The starting design was an 89-residue helical minibinder modelled against the putative bacterial mRNA interferase YoeB. Its second helix lay across the target's strands and neighbouring loops, while the first and third helices reached loops at the edges of the site.

Target sequence: MGRNRVPAASPRKRQPPEKRTGATRSGQGAPAKPAALVWADQAWEDYLWFSQNKPALHKRINRLIEEIQQTPYTGIGKPEPLKHELAGYWSRRVDDEHRLVYQVKGSQVLIAQCRFHYKKT

Starting binder sequence: SQEELDAEYRKQIKAVAAKIEAYYDKVMARLRRRLKKAGGEEAEAVKFAMIRLISAEMVFNDLIDDPDVELEEALKRLKKILAYMKSIR

Here is the predicted structure of the unmutated complex.
């Protein structure tokens, strides 16, 4: 007895933001046609925040995105599908605190969130 | 004693975890009701709130399942997760 226990019993879902940006990963040339990235506005701002304040995590996010573009549902970061209202969304672990939440639609990858905001609201 | 201190931390961890579970259910139920009524920009806002809630719950589950996190640190992080969930509209 005494193990933590948290049921994920109730289904949970998540829907994508339909935002488009032109943003791509910084510092790279144009590779052969990877899936296009579309960023929710807050996710883009947080990505830039990582580039300025947490460069190791920024680099990790870039590796996660590259892997998503090649193998959307397997690979690093313990990819997990979200359920119910958020069916179609997936999450990968950036670190203990942050998750990368994304959806693959055809040739596009929508980045919905990449930073957990302790100070929001 | 250290054993008494650890027991107190475990008691508080259990209590905060139970609050997190209850708050998740309460907030998710509210967000689902809003989503059924929402269109356009409001539906998008609800989906963002759902992402925030679910991300917090994933962090919570990982924290609870991690045997390597010290009890005091786990409690501190759990309290932050609860406060964050309370802030989600």
């Amino acid at each position: 007895m005494g193990r933590n226990r948290v049921p994920a019993a109730s289904p949970r879902k998540r829907q994508p933001p339909e935002k488009r940006t032109g943003a791509t990963r910084s510092g790279q040339g144009a590779p052969a046609k990877p899936a296009a990235l579309v960023w929710a506005d807050q996710a883009w701002e947080d990505y830039l925040w990582f580039s300025q304040n947490k460069p190791a995590l920024h680099k990790r996010i870039n590796r996660l995105i590259e892997e998503i573009q090649q193998t959307p549902y397997t690979g690093i970061g313990k990819p997990e599908p979200l359920k119910h209202e958020l069916a179609g969304y997936w999450s990968r672990r950036v670190d203990d605190e942050h998750r990368l939440v994304y959806q693959v639609k055809g040739s596009q990858v929508l980045i919905a969130q990449c930073r957990f905001h302790y100070k929001k609201t | 004693s250290q054993e008494e201190l650890d027991a107190e931390y475990r008691k508080q961890i259990k209590a905060v975890a139970a609050k997190i579970e209850a708050y998740y259910d309460k907030v998710m139920a509210r967000l689902r009701r809003r989503l059924k009524k929402a269109g356009g920009e409001e539906a998008e806002a609800v989906k963002f709130a759902m992402i925030r809630l679910i991300s917090a719950e994933m962090v919570f589950n990982d924290l609870i399942d991690d045997p390597d996190v010290e009890l005091e640190e786990a409690l501190k992080r759990l309290k932050k997760i609860l406060a964050y969930m309370k802030s989600i509209r």

Every structure and outcome described here came from computational prediction, and none was measured in an experiment.

On helix 2, the binder's Met50, Ile51, Ile54 and Met58 covered a largely nonpolar target patch that included Leu82, Leu86, Tyr89 and Val101. Binder Ser55 hydrogen-bonded to target Gln113, and binder Asp62 formed salt bridges with target Arg93 and Arg99. From helix 1, binder Arg32 paired with target Glu85. From helix 3, binder Lys80 and Tyr84 rested on the target loop running from Phe116 to Tyr118. This design was the first lead, and each variant carried one replacement in whichever binder led at the time.

The predicted effect of p.Leu63Tyr on binding was neutral. Leu63, on binder helix 2, had no consistent partner on the target. The larger tyrosine reached target Asp96, and the binder shifted its position. An aromatic ring against a charged loop residue probably offered little, and leucine was retained.

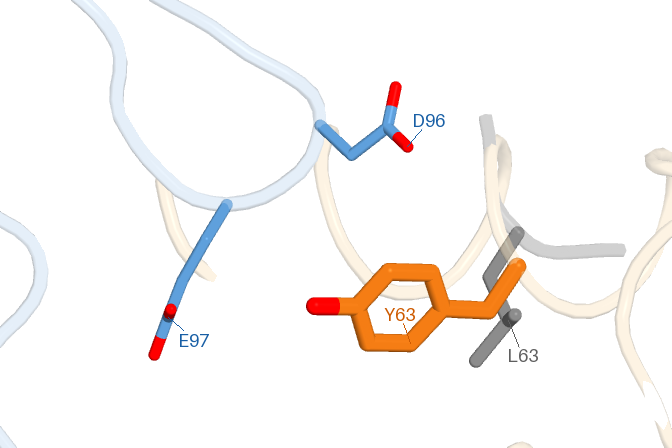
The p.Leu63Tyr replacement near target Asp96 and Glu97, with the old side chain in gray, the new one in orange and target residues in blue. The close-ups each come from a single predicted structure, whose polar contacts are dashed; the description keeps to bonds found in a majority of the models.

When p.Ile51Phe was made, binding was expected to be far poorer. Ile51, on helix 2, had nestled among target Tyr89, Val101 and Gln113. The phenylalanine variant could not be placed reliably on the target, so there were no trustworthy new contacts to compare. A plausible reading is that a rigid ring was too bulky for a space that suited isoleucine, although both are hydrophobic. The current lead stood.

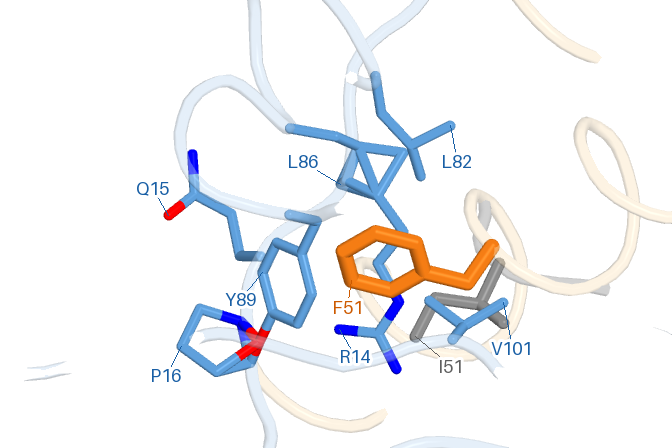
The p.Ile51Phe variant laid onto the earlier design's pose, with target Arg14, Gln15, Pro16, Leu82, Leu86, Tyr89 and Val101.

As for p.Arg32Met, the binder ended up with much worse predicted binding. Arg32, on helix 1, had both lain against target Glu85 and formed a salt bridge with it, whereas the uncharged methionine only grazed it. The binder moved, bringing its Val59 against target Arg99 and its Arg77 into a salt bridge with target Asp96. These gains apparently could not make up for the lost charge pair, and arginine stayed.

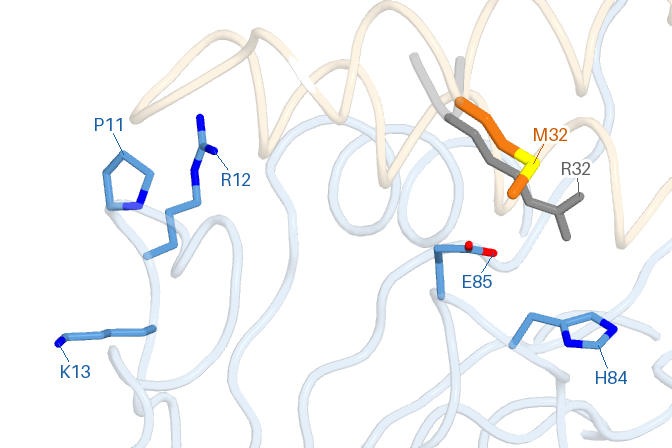
The p.Arg32Met replacement with target Pro11, Arg12, Lys13, His84 and Glu85.

Against the current lead, p.Met58Gln was predicted to bind more strongly. Met58, on helix 2, had leaned on target Leu82 and Ser91. Glutamine instead hydrogen-bonded to that serine, which sits in a strand, and the pose adjusted. Glutamine has about the reach of methionine but ends in an amide, likely a better partner for a hydroxyl group. This variant became the current lead.

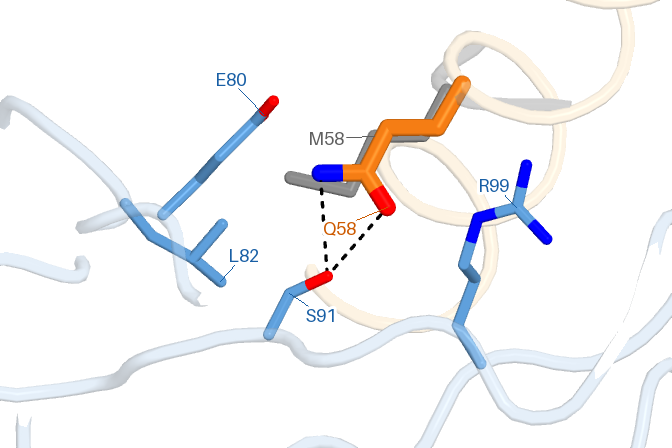
The p.Met58Gln replacement among target Glu80, Leu82, Ser91 and Arg99.

In silico, p.Glu44Lys left affinity for the target essentially unaltered. Neither side chain at this helix 2 position made lasting contact with the target, although the pose shifted. Even a charge reversal can pass unnoticed when the residue has no partner. It was not carried forward.

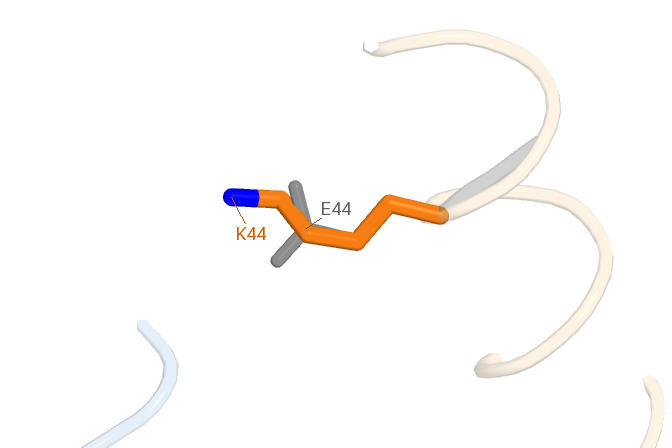
The p.Glu44Lys replacement, with the old binder laid onto the new pose and no target residue near enough to draw.

The computed effect of p.Arg32Ile on binding was detrimental. Isoleucine still pressed against target Glu85 from helix 1, but it could not reproduce arginine's salt bridge. Together with the methionine result, this suggested that nonpolar contact with the glutamate was not enough. The current lead kept Arg32.

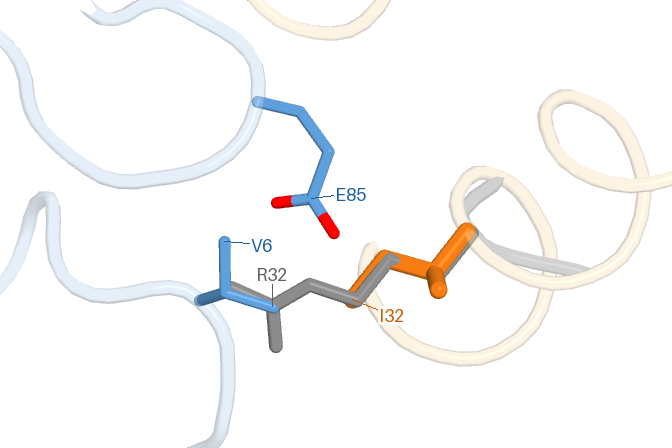
The p.Arg32Ile replacement, with the old binder laid onto the new pose, near target Val6 and Glu85.

With p.Arg32His in place, binding was predicted to be poorer. Histidine stayed against target Glu85 and exchanged the salt bridge for a hydrogen bond, while binder Met50 lost touch with the same glutamate. Histidine is shorter than arginine and mostly uncharged near neutral pH. All three replacements here thus pointed to the value of a long, positively charged side chain, and arginine again remained.

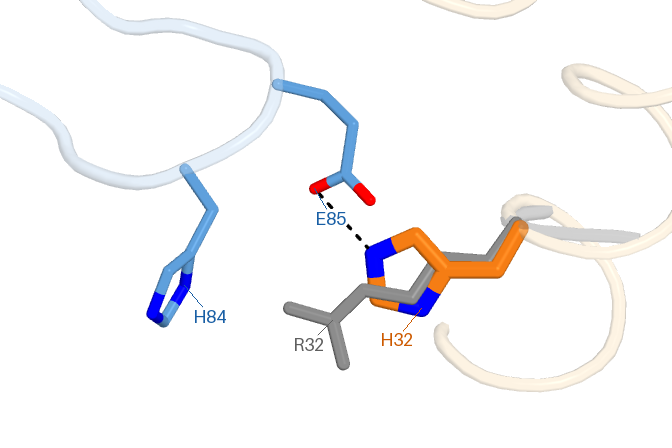
The p.Arg32His replacement beside target His84 and Glu85.

As for p.Met50Ile, the binder came out binding worse in the model. Met50, on helix 2, had spanned target Glu85 and Leu86, but isoleucine touched only the leucine. Isoleucine branches close to the backbone and presumably lacked the reach of methionine's flexible chain. The replacement was set aside.

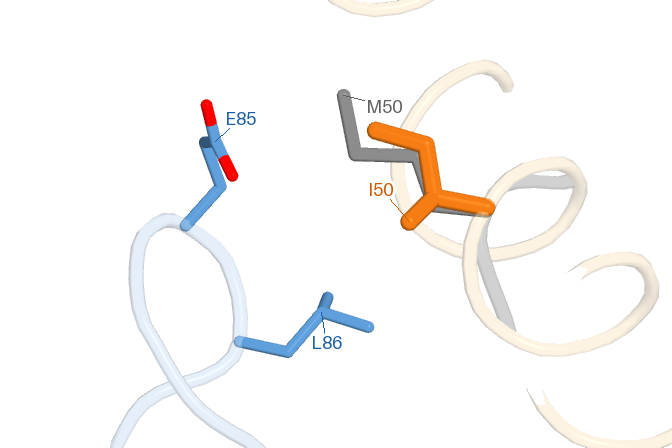
The p.Met50Ile replacement beside target Glu85 and Leu86.

Compared with the current lead, p.Met50Ser gave far weaker predicted binding. Serine likewise kept contact with target Leu86 and lost target Glu85, and binder Lys47 also came away from that leucine. Small and polar, serine supplies much less nonpolar surface than either methionine or isoleucine, which may explain the steeper decline. Met50 was kept.

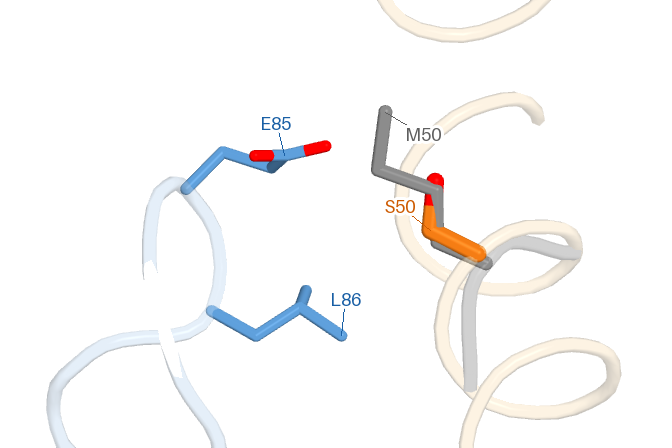
The p.Met50Ser replacement beside target Glu85 and Leu86.

In silico, p.Phe48Ile lowered affinity for the target. In the current lead, the Phe48 ring on helix 2 covered target Ala40 and Ala112, whereas isoleucine merely brushed the latter. Elsewhere, binder Tyr84 lost contact with target Tyr118. Alanines project very little, so a large side chain was probably needed to close the gap to them. Phenylalanine stayed.

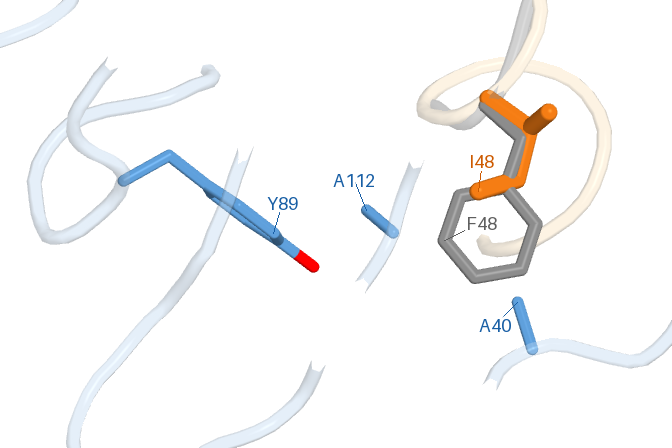
The p.Phe48Ile replacement with target Ala40, Tyr89 and Ala112.

The modelled effect of p.Lys47Ile on binding was neutral. Lys47, on helix 2, had rested on target Leu86, and isoleucine kept that contact while adding target Tyr89. Binder Arg77 gained a salt bridge to target Glu97, but binder Tyr84 parted from target Tyr118. The gains and the loss may have cancelled, or lysine's hydrocarbon stem may already have done the useful work. The current lead was unchanged.

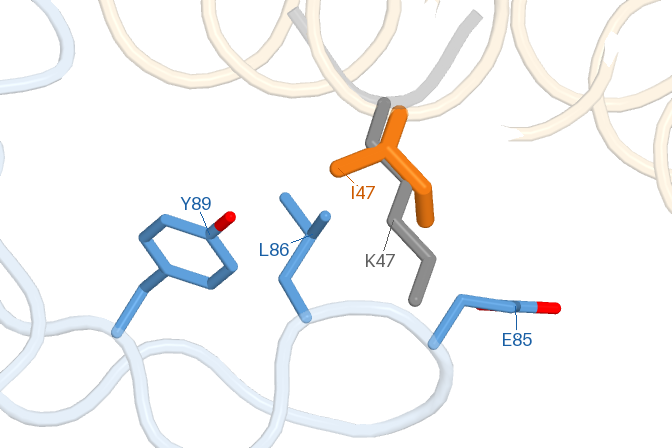
The p.Lys47Ile replacement with target Glu85, Leu86 and Tyr89.

When p.Val59Thr was made, binding was expected to be comparable. Val59, on helix 2, had sat against target Glu97 and Arg99. Threonine, similar in shape but bearing a hydroxyl, traded that packing for a hydrogen bond to the backbone of target Glu97. The exchange seemed roughly even, and valine was retained.

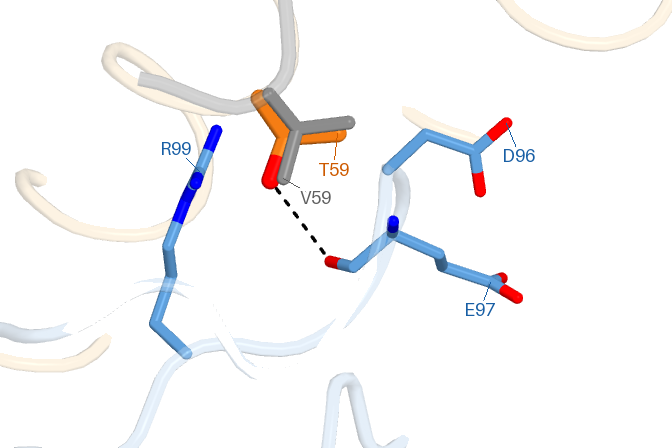
The p.Val59Thr replacement near target Asp96, Glu97 and Arg99.

As for p.Lys80Arg, the binder was predicted to bind about as well as before. Arginine preserved this helix 3 position's contact with target Tyr118 and added a salt bridge to target Glu97. Binder Arg77 also paired with that glutamate, while binder Tyr84 lost target Tyr118. Salt bridges compete with water and vary widely in worth, which might be why these brought no clear gain. Lysine stayed.

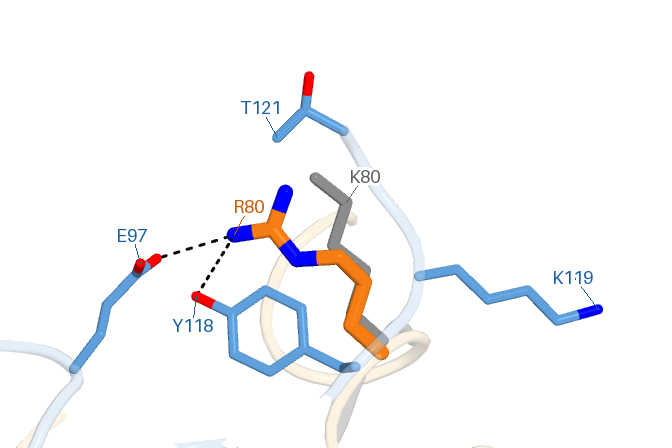
The p.Lys80Arg replacement with target Glu97, Tyr118, Lys119 and Thr121.

Set against the current lead, p.Tyr84Glu gave stronger computed binding. Tyr84, on helix 3, had lain along target Phe116, His117 and Tyr118. Glutamate kept the packing on the phenylalanine and histidine and hydrogen-bonded to the backbone of target Tyr118, while binder Ala83 settled against that residue. A carboxylate is a good acceptor for a backbone amide, and the slimmer side chain may also have let the helix fit the loop more closely. This variant, carrying Gln58 and Glu84, became the current lead.

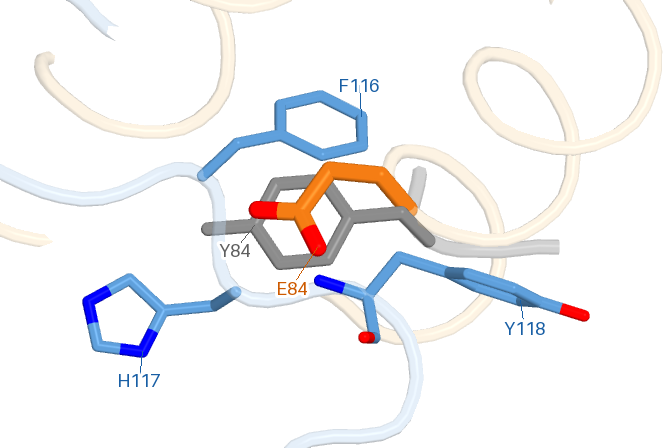
The p.Tyr84Glu replacement alongside target Phe116, His117 and Tyr118.

In silico, p.Ser55Asp sharply lowered affinity for the target. Ser55, on helix 2, had touched target Arg99 and hydrogen-bonded to target Gln113. Aspartate kept only the hydrogen bond, and the binder changed position. Binder Gln58 lost its bond to target Ser91, binder Val59 moved from target Arg99 to target Phe116, and binder Ala83 left target Tyr118. Target Lys119 now touched binder Ser87 but also lay near the like charge of binder Arg52. A carboxylate was probably costly to accommodate in the middle of the interface, even with a target arginine nearby. The variant was dropped.

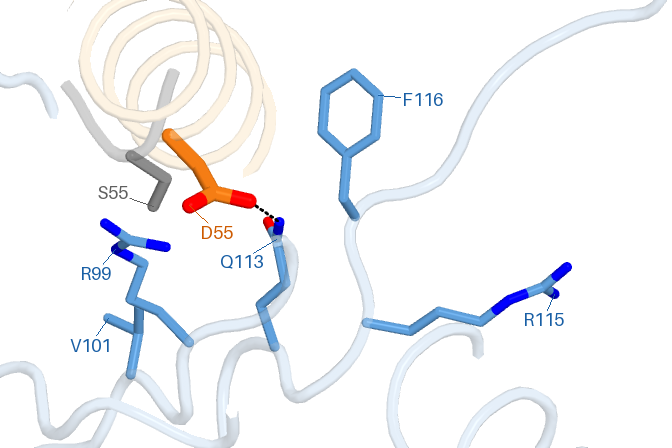
The p.Ser55Asp replacement among target Arg99, Val101, Gln113, Arg115 and Phe116.

The predicted effect of p.Ser55Thr on binding was favorable. Like serine, threonine lay against target Arg99 and hydrogen-bonded to target Gln113, so the contacts alone did not explain the gain. Its extra methyl group may have filled a little space or steadied the hydroxyl, without introducing aspartate's charge. Thr55 joined Gln58 and Glu84 in the current lead.

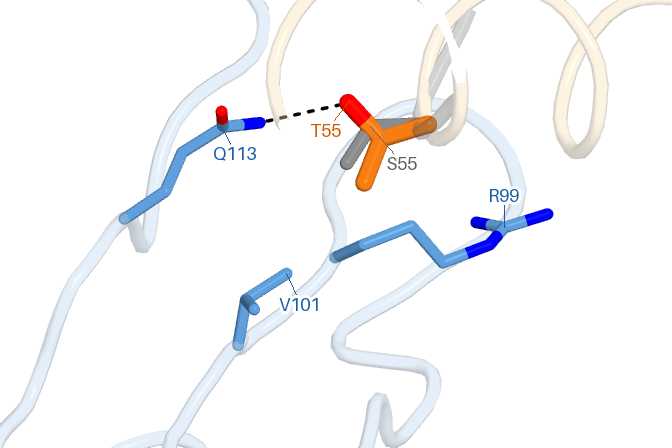
The p.Ser55Thr replacement among target Arg99, Val101 and Gln113.

Once p.Glu84Tyr was made, binding was expected to be poorer. The restored tyrosine on helix 3 again lay along target Phe116, His117 and Tyr118, but the hydrogen bond to the target backbone was gone. This reversal showed that the computed preference for glutamate also held with binder Thr55 present, and it supported the idea that the bond mattered. Glu84 was kept.

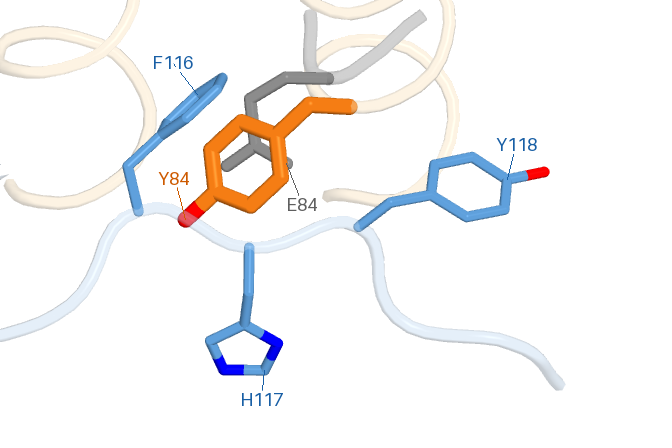
The p.Glu84Tyr replacement alongside target Phe116, His117 and Tyr118.

As for p.Val59Arg, the binder ended up with far worse modelled binding. From helix 2, arginine lay against target Glu97 and Phe116 and hydrogen-bonded to that glutamate's backbone, but valine's contact with target Arg99 disappeared. Binder Lys80 also lost the salt bridge it made with target Glu97 in the current lead, and binder Ala83 lost target Tyr118. Since threonine had been tolerated, the likely trouble was bulk, or positive charge near target Arg99, rather than polarity itself. Valine remained.

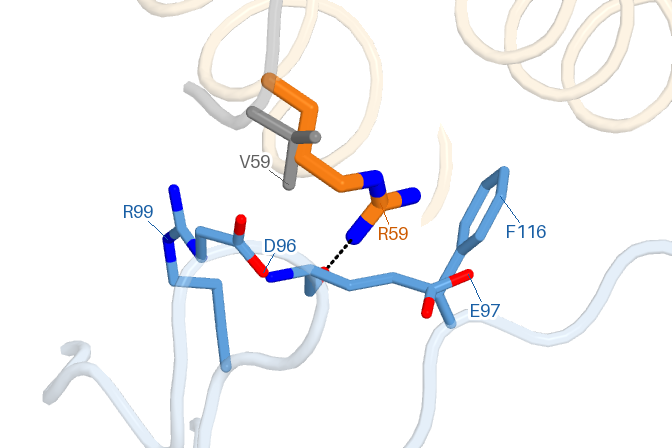
The p.Val59Arg replacement near target Asp96, Glu97, Arg99 and Phe116.

The best design in the series combined p.Ser55Thr, p.Met58Gln and p.Tyr84Glu. It was predicted to bind far better than the starting design, and its interface was modelled with confidence.

Final binder sequence: SQEELDAEYRKQIKAVAAKIEAYYDKVMARLRRRLKKAGGEEAEAVKFAMIRLITAEQVFNDLIDDPDVELEEALKRLKKILAEMKSIR

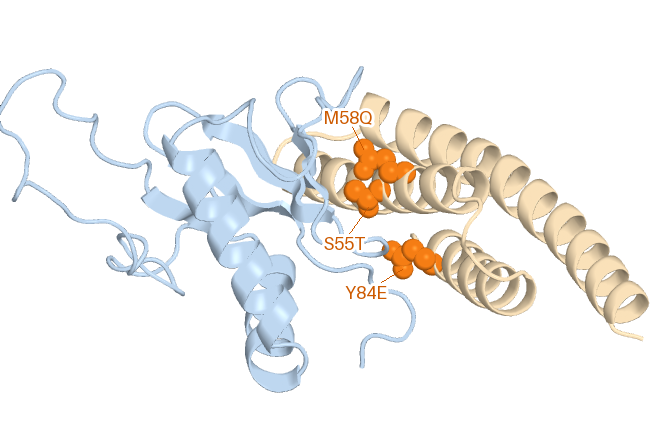
The whole final complex, with the target in pale blue, the binder in pale orange and the side chains that differ from the start as orange spheres.

Overall, the predictions favored a binder whose second helix carried nonpolar side chains of well-matched size. Those were a long methionine at position 50 across target Glu85 and Leu86, an aromatic ring at 48 over target Ala40 and Ala112, and a compact isoleucine at 51 among target Leu86, Tyr89, Val101 and Gln113. Further along, they favored neutral hydrogen-bonding groups, with binder Thr55 meeting target Gln113 and binder Gln58 meeting target Ser91, and a small valine or threonine at binder position 59. At the edges, they preferred binder Arg32 paired with target Glu85 and binder Glu84 bonded to the backbone of target Tyr118. Binder Asp62 paired with target Arg93 and Arg99 in both the starting and final designs, although no variant tested its contribution.

The binder changes that the predictions disfavored were removing the charge at 32, shortening the side chain at 48 or 50, and placing phenylalanine at 51, aspartate at 55 or arginine at 59. The replacements tried at binder positions 44, 47, 63 and 80 made little difference even when they added contacts, so a new contact was not in itself a sign of better predicted binding.